Designing a minibinder against a Rhodobacterales monooxygenase

The target is an antibiotic biosynthesis monooxygenase from Rhodobacterales, possibly one domain of it: MTAPVVRKWNATVARADLDDWVATYRGKMLDHVRKVDGFREVVFLAERDTDPCRVTALTTWDDMDAVIRFAGDTPAKAVIPDFMKPFFVAADPEASFHDVLLQEKMQ

The starting design is a minibinder of 73 residues: SPLINQGYIEFFLLEVEELGLLEVIEDDPELREEFELFLEYAETGGEGAPVPWTNDRIDALADRVRAAHRRQQ

Computed backbone of the complex, before any changes:
């Protein structure tokens, strides 16, 4: 059994736009991500107390083959439909990939 | 081979739908022809396609559609 892989992508979003950004992703994009074989989880994070704020999208996948099924032959390249671009003050052009070393959840 | 850029494909198709780009594509015969090849790839997973639909090829098509859309505004 191989360890899962996290794809981490970062951007900057005005604090006032965070709710609309998340709602648009959940309403329009999430189903297209989670149906890809090997998808496990998505987490969106926003830095506290700053505006505009740094945001992070973390997607967790079974392995790099699953990431490639989603993101294709250039898996680090940001995949941003044009209707999402107005949310971003800045968007990092590339994601990074991480092994999960520890994940512990309280019951 | 199995389809390897499913999310990339679906995000472009979603962009076309959400921004109403099909009319832009249909008004340009060269864009329409290339988009039809793309749709065939998306439906068949690239079986028998002579030129692969890499992310770069999808980006090139998307950029042309976006540019045509901007010119019509």
């Amino acid at each position: 059994m191989t360890a899962p892989v996290v794809r981490k992508w970062n951007a900057t979003v005005a604090r006032a736009d965070l709710d609309d950004w998340v709602a648009t992703y959940r309403g329009k994009m999430l189903d297209h991500v989670r149906k890809v074989d090997g998808f496990r989880e998505v987490v969106f994070l926003a830095e506290r107390d700053t505006d505009p704020c740094r945001v992070t999208a973390l997607t967790t996948w079974d392995d790099m083959d699953a990431v490639i099924r989603f993101a294709g032959d250039t898996p680090a390249k940001a995949v941003i439909p044009d209707f999402m671009k107005p949310f971003f003050v800045a968007a990092d052009p590339e994601a990074s990939f991480h092994d999960v070393l520890l994940q512990e959840k309280m019951q | 081979s199995p389809l390897i850029n499913q999310g990339y494909i679906e995000f472009f198709l979603l962009e076309v739908e959400e921004l109403g780009l099909l009319e832009v594509i249909e008004d340009d015969p060269e864009l329409r022809e290339e988009f039809e090849l793309f749709l065939e790839y998306a439906e068949t997973g690239g079986e028998g396609a002579p030129v692969p639909w890499t992310n770069d090829r999808i980006d090139a098509l998307a950029d042309r559609v976006r540019a045509a859309h901007r010119r019509q505004q």

The site spans a helical stretch of the target from K28 to V36 and a run of helix and loop from I68 to F83. The target offers nonpolar side chains such as M29, F70, V79 and F83, accessible backbone around R69 to D73, and charges at K28, K35, D73, K77 and D82. The binder meets them with its opening loop, helix 1 and helix 4. All mutations are in the binder, and target residues are identified as such. Structures and outcomes alike are computed, and no effect on binding has been tested in the laboratory.

1. What do N5→F, G7→A and N55→A do to the starting design? They are predicted to diminish binding greatly. In the start, N5 lies loosely beside the target, G7 hydrogen-bonds to the backbone of target F70, and N55 in helix 4 bonds to target A71, D73 and T74. Alanine cannot make asparagine's side-chain bonds, but the variant has no reliable modelled placement, so the cause stays open.

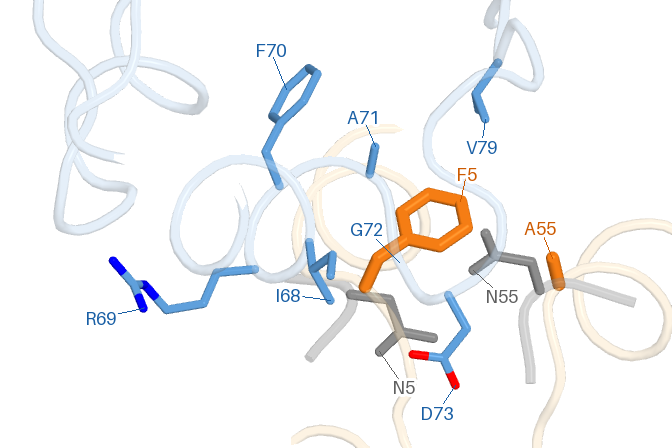
N5→F and N55→A beside target I68 to D73, with old side chains in gray, new ones in orange and target residues in blue. Dashes in these pictures mark polar contacts in a single prediction; the text counts only contacts that most of the models share.

2. How does the start fare with I4→S, N5→Y, F11→K and N55→W? The predicted effect is strongly negative, and the complex is too uncertain to read. F11 in helix 1 normally sits among target M29, H32, V33, F70, V79 and P81. A charged lysine would probably suit that mostly oily patch poorly, though any of the four mutations may contribute.

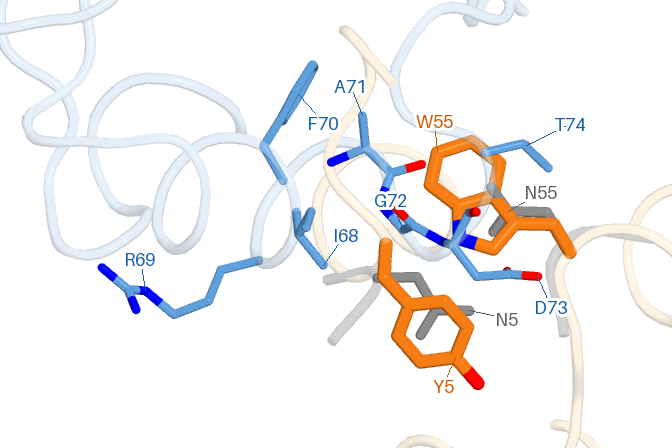
N55→W and N5→Y near target I68 to T74, with the variant overlaid on the earlier design's pose.

3. What follows from I4→R and N55→D? The variant scores far below the start. In the opening loop, R4 trades a backbone bond to target G72 for a salt bridge with target D73. D55 still bonds to the target loop, but loses the bond to target A71 and puts a negative charge near target D73. Aspartate lacks asparagine's side-chain hydrogen-bond donor, which, with the repulsion, may outweigh the new bridge.

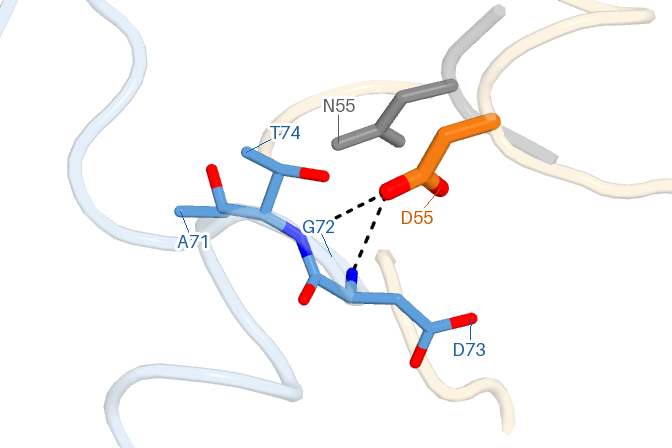
N55→D with target A71, G72, D73 and T74.

4. What happens with I4→Q, Y8→W and E10→D? Together they are predicted to boost binding. In helix 1, Y8 touches target V79 and makes a backbone bond to target F70, whereas W8 lies against target A71, K77 and V79 and bonds to the backbone of target A71. The broader indole ring plausibly covers this loop better. D10 keeps glutamate's links to target H32 and K35. Position 4 loses its bond to target G72, but N5 gains backbone bonds to target I68 and R69, and Q6 reaches target V36. All three mutations enter the running best.

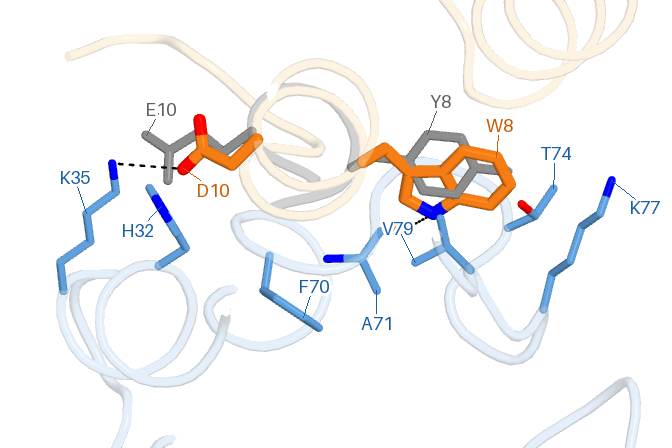
Y8→W and E10→D with target H32, K35, A71, K77 and V79.

5. How do Q4→G, Q6→N and D10→Y affect this new running best? They are expected to reduce affinity. Y10 still rests on target H32, but gives up the hydrogen bond to it and the salt bridge with target K35. The shorter N6 loses target V36 and a backbone bond to target F70, while N5 shifts from target I68 and R69 toward target H32 and V36. Either the lost charge or the rearranged loop could be responsible.

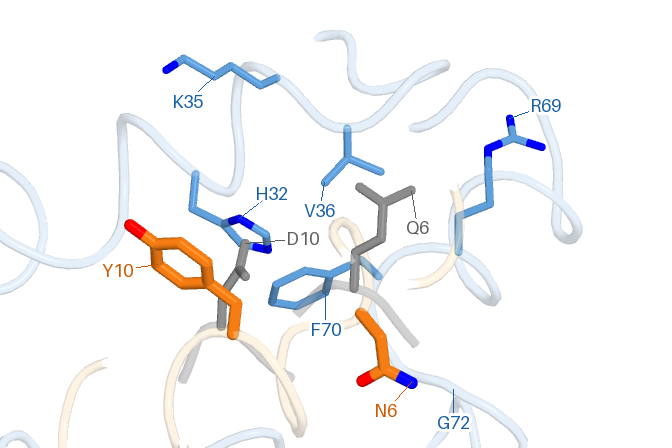
Q6→N and D10→Y with target H32, K35, V36, R69 and F70.

6. What if D10→Y is paired with N55→A? The pair is predicted to be harmful. Tyrosine again forfeits the polar links to target H32 and K35. A55 retains only a backbone bond to target D73, leaving target A71, G72 and T74 behind. Both mutations remove well-matched polar groups, so the cost cannot be assigned to one.

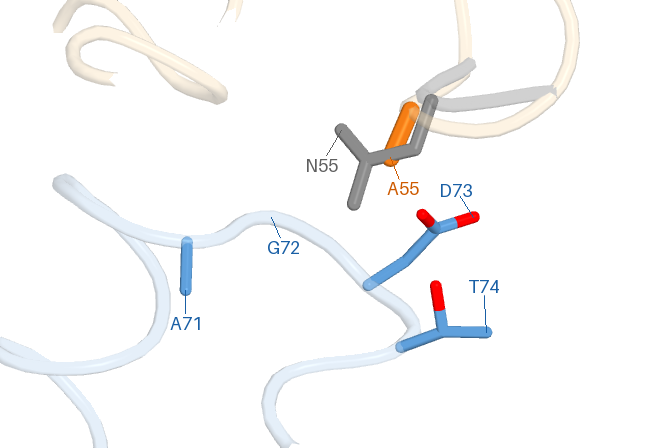
N55→A beside target A71 to T74.

7. What comes of N5→W with G7→A? The design scores far below the running best and settles into no trustworthy arrangement on the target. Beforehand, N5 and G7 bond backbone to backbone with target I68, R69 and F70. So close an approach may leave little room for added bulk, although there are no new contacts to confirm this.

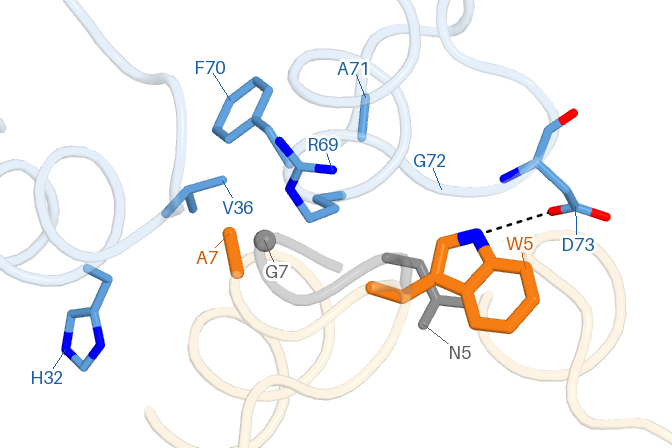
N5→W and G7→A near target H32, V36 and R69 to D73.

8. How does G7→I fare alongside D10→S? The predicted effect is negative. I7 keeps the backbone bond to target F70 and adds packing against target H32, V33 and F70, but F11 loses its own contact with target F70, suggesting that the two compete for space. Serine at position 10 meanwhile drops the hydrogen bond to target H32 and the salt bridge with target K35.

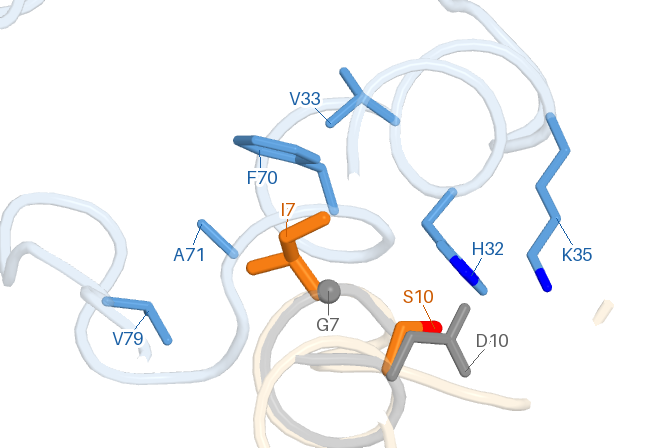
G7→I and D10→S with target H32, V33, K35 and F70.

9. What is the effect of Q6→F and F11→S? They are expected to reduce affinity sharply, and no dependable model of the complex emerges. Q6 ordinarily touches target V36 and bonds to the backbone of target R69 and F70, while F11 fills the nonpolar centre of the site. A small polar serine would probably leave that centre empty, though its effect is not isolated.

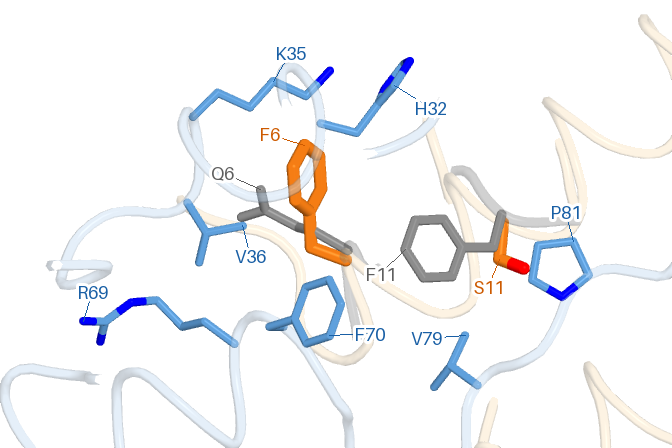
F11→S and Q6→F near target H32, V36, F70, V79 and P81.

10. Where do W8→Y, D10→G, E18→D and R66→Y leave the design? It scores far below the running best. Y8 keeps target V79 but loses target A71 and K77, and G10 only grazes target H32. D18 preserves the salt bridge with target K28 without reaching target F83. In helix 4, Y66 touches target D82 but cannot pair with its charge. The interface thins in several places, and the losses may add up.

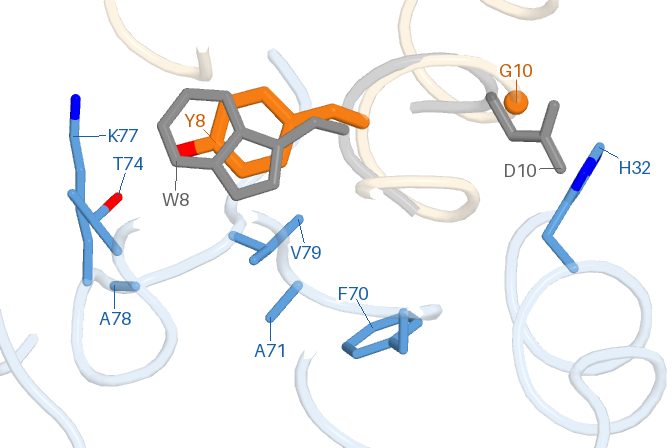
W8→Y and D10→G with target H32, A71, K77 and V79.

11. What do E15→D and L22→A bring? They are expected to enhance affinity. D15 in helix 1 stays against target P81 and D82 and now bonds to the backbone of target F83 as well as that of target D82. The shorter side chain may place its carboxylate better against these backbone amides, despite the nearby negative charge of target D82. Position 22 in helix 2 has no lasting target contact before or after. Both mutations are carried forward.

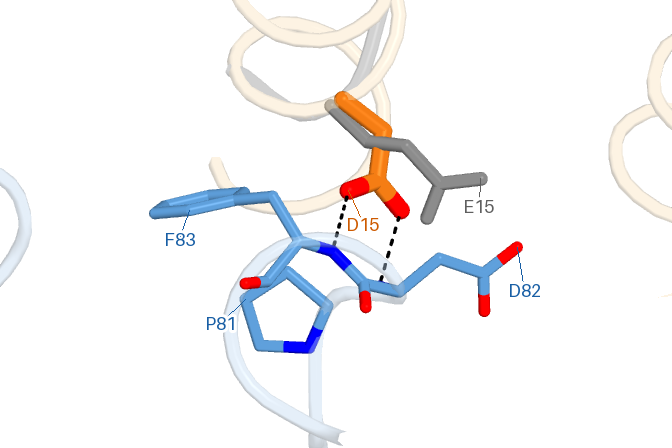
E15→D with target P81, D82 and F83.

12. How does the design respond to G7→L and R66→H? The predicted effect is strongly negative. L7 lies against target F70 and V79, and F11 loses contact with target F70, as it does with isoleucine at position 7. This again suggests crowding. H66 also replaces the salt bridge to target D82 with a hydrogen bond, so leucine may not act alone.

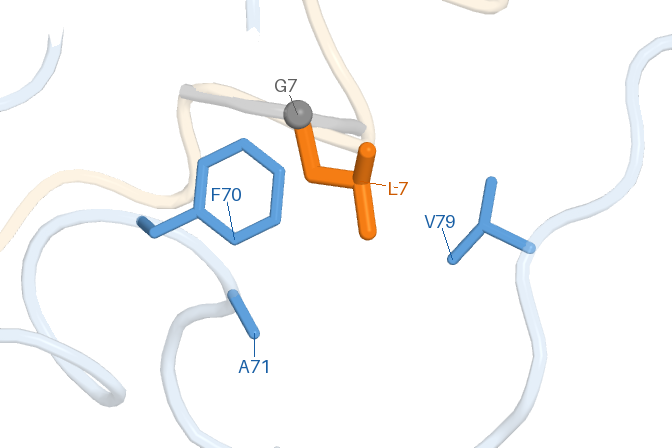
G7→L beside target F70, A71 and V79.

13. What about Q6→M, E18→K and N55→Q? They are predicted to diminish binding greatly, leaving the binder's position uncertain. E18 normally touches target F83 and pairs with target K28, so lysine would be expected to turn attraction into repulsion. The longer Q55 might also misalign the bonds to target A71 and T74, and M6 removes an amide beside target K35. These explanations rest on the old contacts alone.

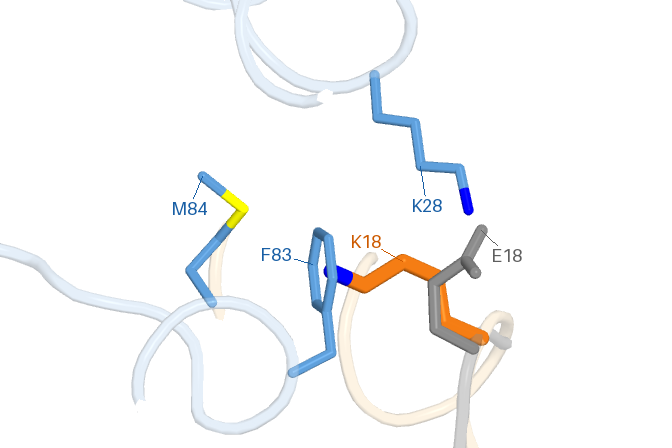
E18→K near target K28, F83 and M84, with the variant superimposed on the earlier design's pose.

14. What changes with N5→L and Q6→N? This pair is predicted to be very harmful. L5 has no persistent contact with the target, and N6 moves from target K35 and V36 to target F70 and G72. The backbone bonds from these positions to target I68, R69 and F70 all disappear. Side chains at the entrance to helix 1 therefore seem to influence how the main chain lines up with the target.

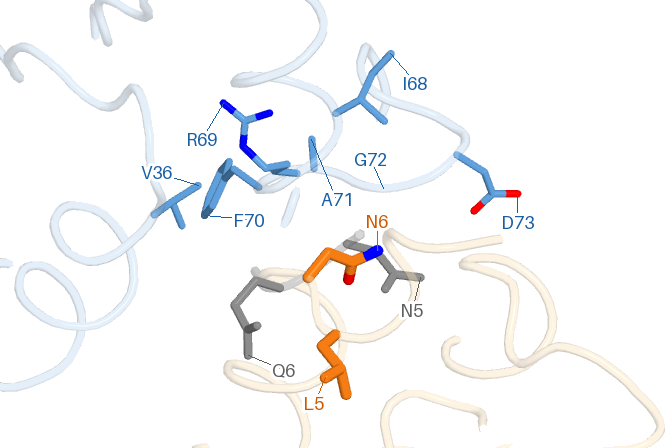
Q6→N and N5→L with target V36 and I68 to D73.

15. How do Q6→W, W8→Y and R66→N compare with the running best? The combination scores far below it. W6 keeps only a backbone bond to target R69. Y8 touches target V79 and hydrogen-bonds to target K77, but lacks tryptophan's hold on target A71. N66 makes a hydrogen bond to target D82 in place of packing and a salt bridge. Reduced packing at all three positions is a plausible cause.

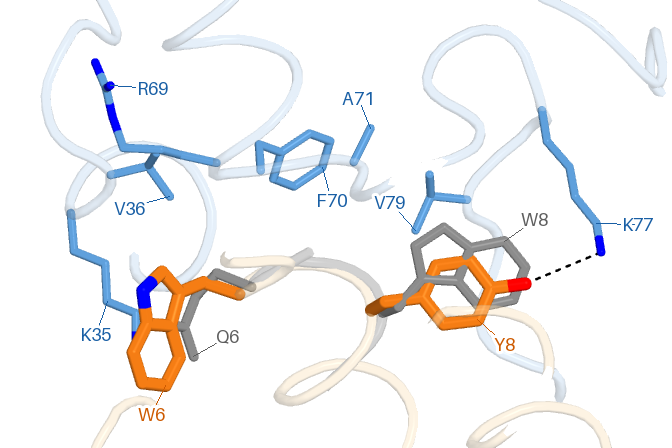
W8→Y and Q6→W with target K35, V36, R69, A71, K77 and V79.

16. What if Q4→I and D15→E restore two starting residues? The change is predicted to be harmless, with no clear gain, and the running best stays. I4 only brushes target I68 and R69, and E15 loses the backbone bond to target F83, while F11 regains target V33. Unless these effects offset each other, neither Q4 nor D15 seems essential to the earlier gains.

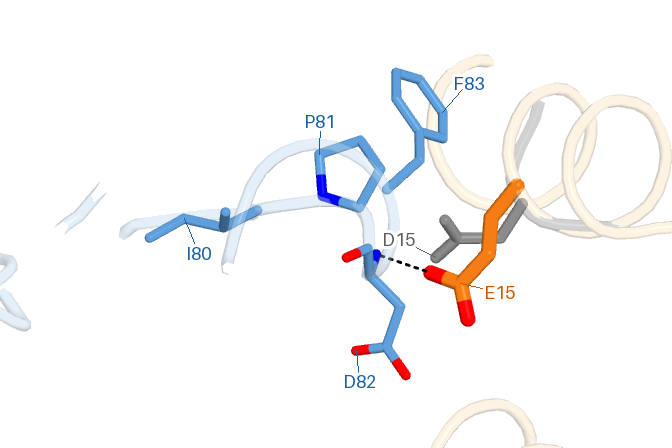
D15→E beside target I80 to F83.

17. And what if the same positions take Q4→L and D15→W? These mutations are expected to reduce affinity severely. L4 makes only glancing contact, much like isoleucine. W15 touches target D82 but loses target P81 and the backbone bonds to target D82 and F83. Nearby, E18 and L19 come away from target F83. The bulky ring is the likelier cause, since it may unseat this end of helix 1.

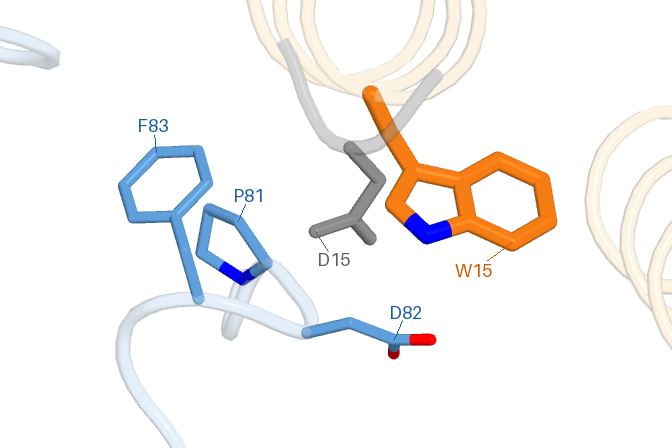
D15→W with target P81, D82 and F83.

18. What results from I9→V, E43→R, D59→E and R66→L? The predicted effect is positive, and all four join the running best. Positions 9 and 43 make no sustained target contact in either form. E59 in helix 4 maintains the salt bridge with target K77, and L66 rests against target D82 without arginine's charge pairing. Elsewhere, Q4 gains a backbone bond to target G72 as N5 loses one to target I68, L14 reaches target M29, and the charge of D15 is no longer close to target D82. A small resettling may explain the gain, but the contacts single out no mutation.

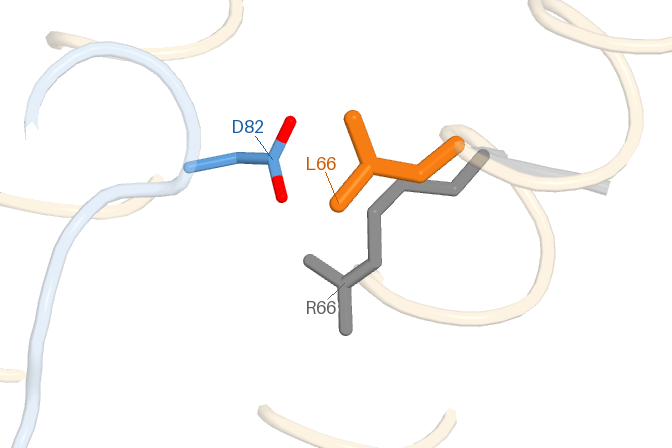
R66→L beside target D82.

19. How do L3→Y, N5→F and F11→W turn out? They are predicted to diminish binding. Y3 finds no steady partner, and F5 exchanges the backbone bond to target R69 for contact with target G72. W11 keeps all of phenylalanine's partners and adds target H32, yet Q4 loses its bond to target G72, W8 leaves target K77 and L14 leaves target M29. The larger rings may gain contact at their neighbours' expense.

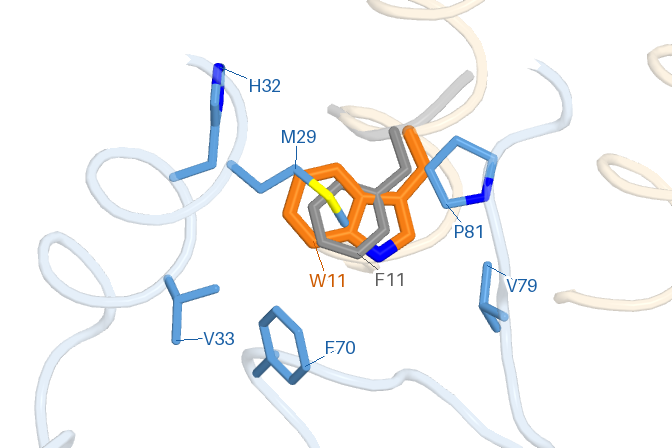
F11→W among target M29, H32, V33, F70, V79 and P81.

The best design overall comes from trial 18 and carries I4→Q, Y8→W, I9→V, E10→D, E15→D, L22→A, E43→R, D59→E and R66→L. It scores far above the start, and its interface is modelled with confidence.

Its sequence is: SPLQNQGWVDFFLLDVEELGLAEVIEDDPELREEFELFLEYARTGGEGAPVPWTNDRIEALADRVLAAHRRQQ

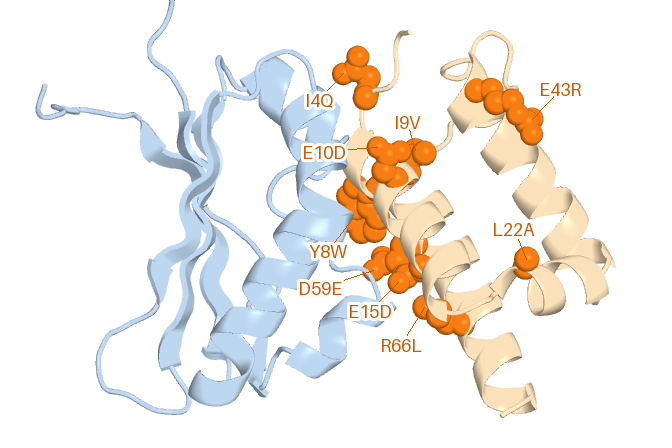
The whole final complex, with the target in pale blue, the binder in pale orange and side chains that differ from the start as orange spheres.

Against this target, the predictions favor a binder whose helix 1 supplies a closely fitted nonpolar core. Phenylalanine at position 11 sits among target M29, V33, F70, V79 and P81, tryptophan at 8 covers target A71, K77 and V79, and leucines at 14 and 19 meet target F83. Binder residues 4 to 7 bond to the target's backbone, an arrangement that fares best with N5, Q6 and G7.

Around that core, the predictions favor acidic side chains: position 10 facing target H32 and K35, position 18 facing target K28, and positions 56 and 59 facing target K77. Either aspartate or glutamate suits position 15, against the backbone at target D82. Neutral asparagine at 55 suits the target stretch from A71 to T74, while position 66 can do without a salt bridge, as leucine shows.

The predictions disfavor designs that add a side chain at 7, put bulky nonpolar groups at 5 or 15, replace Q6, F11 or N55, remove the acid at 10, or reverse the charge at 18. Because every trial combines mutations, these preferences for individual positions remain inferences.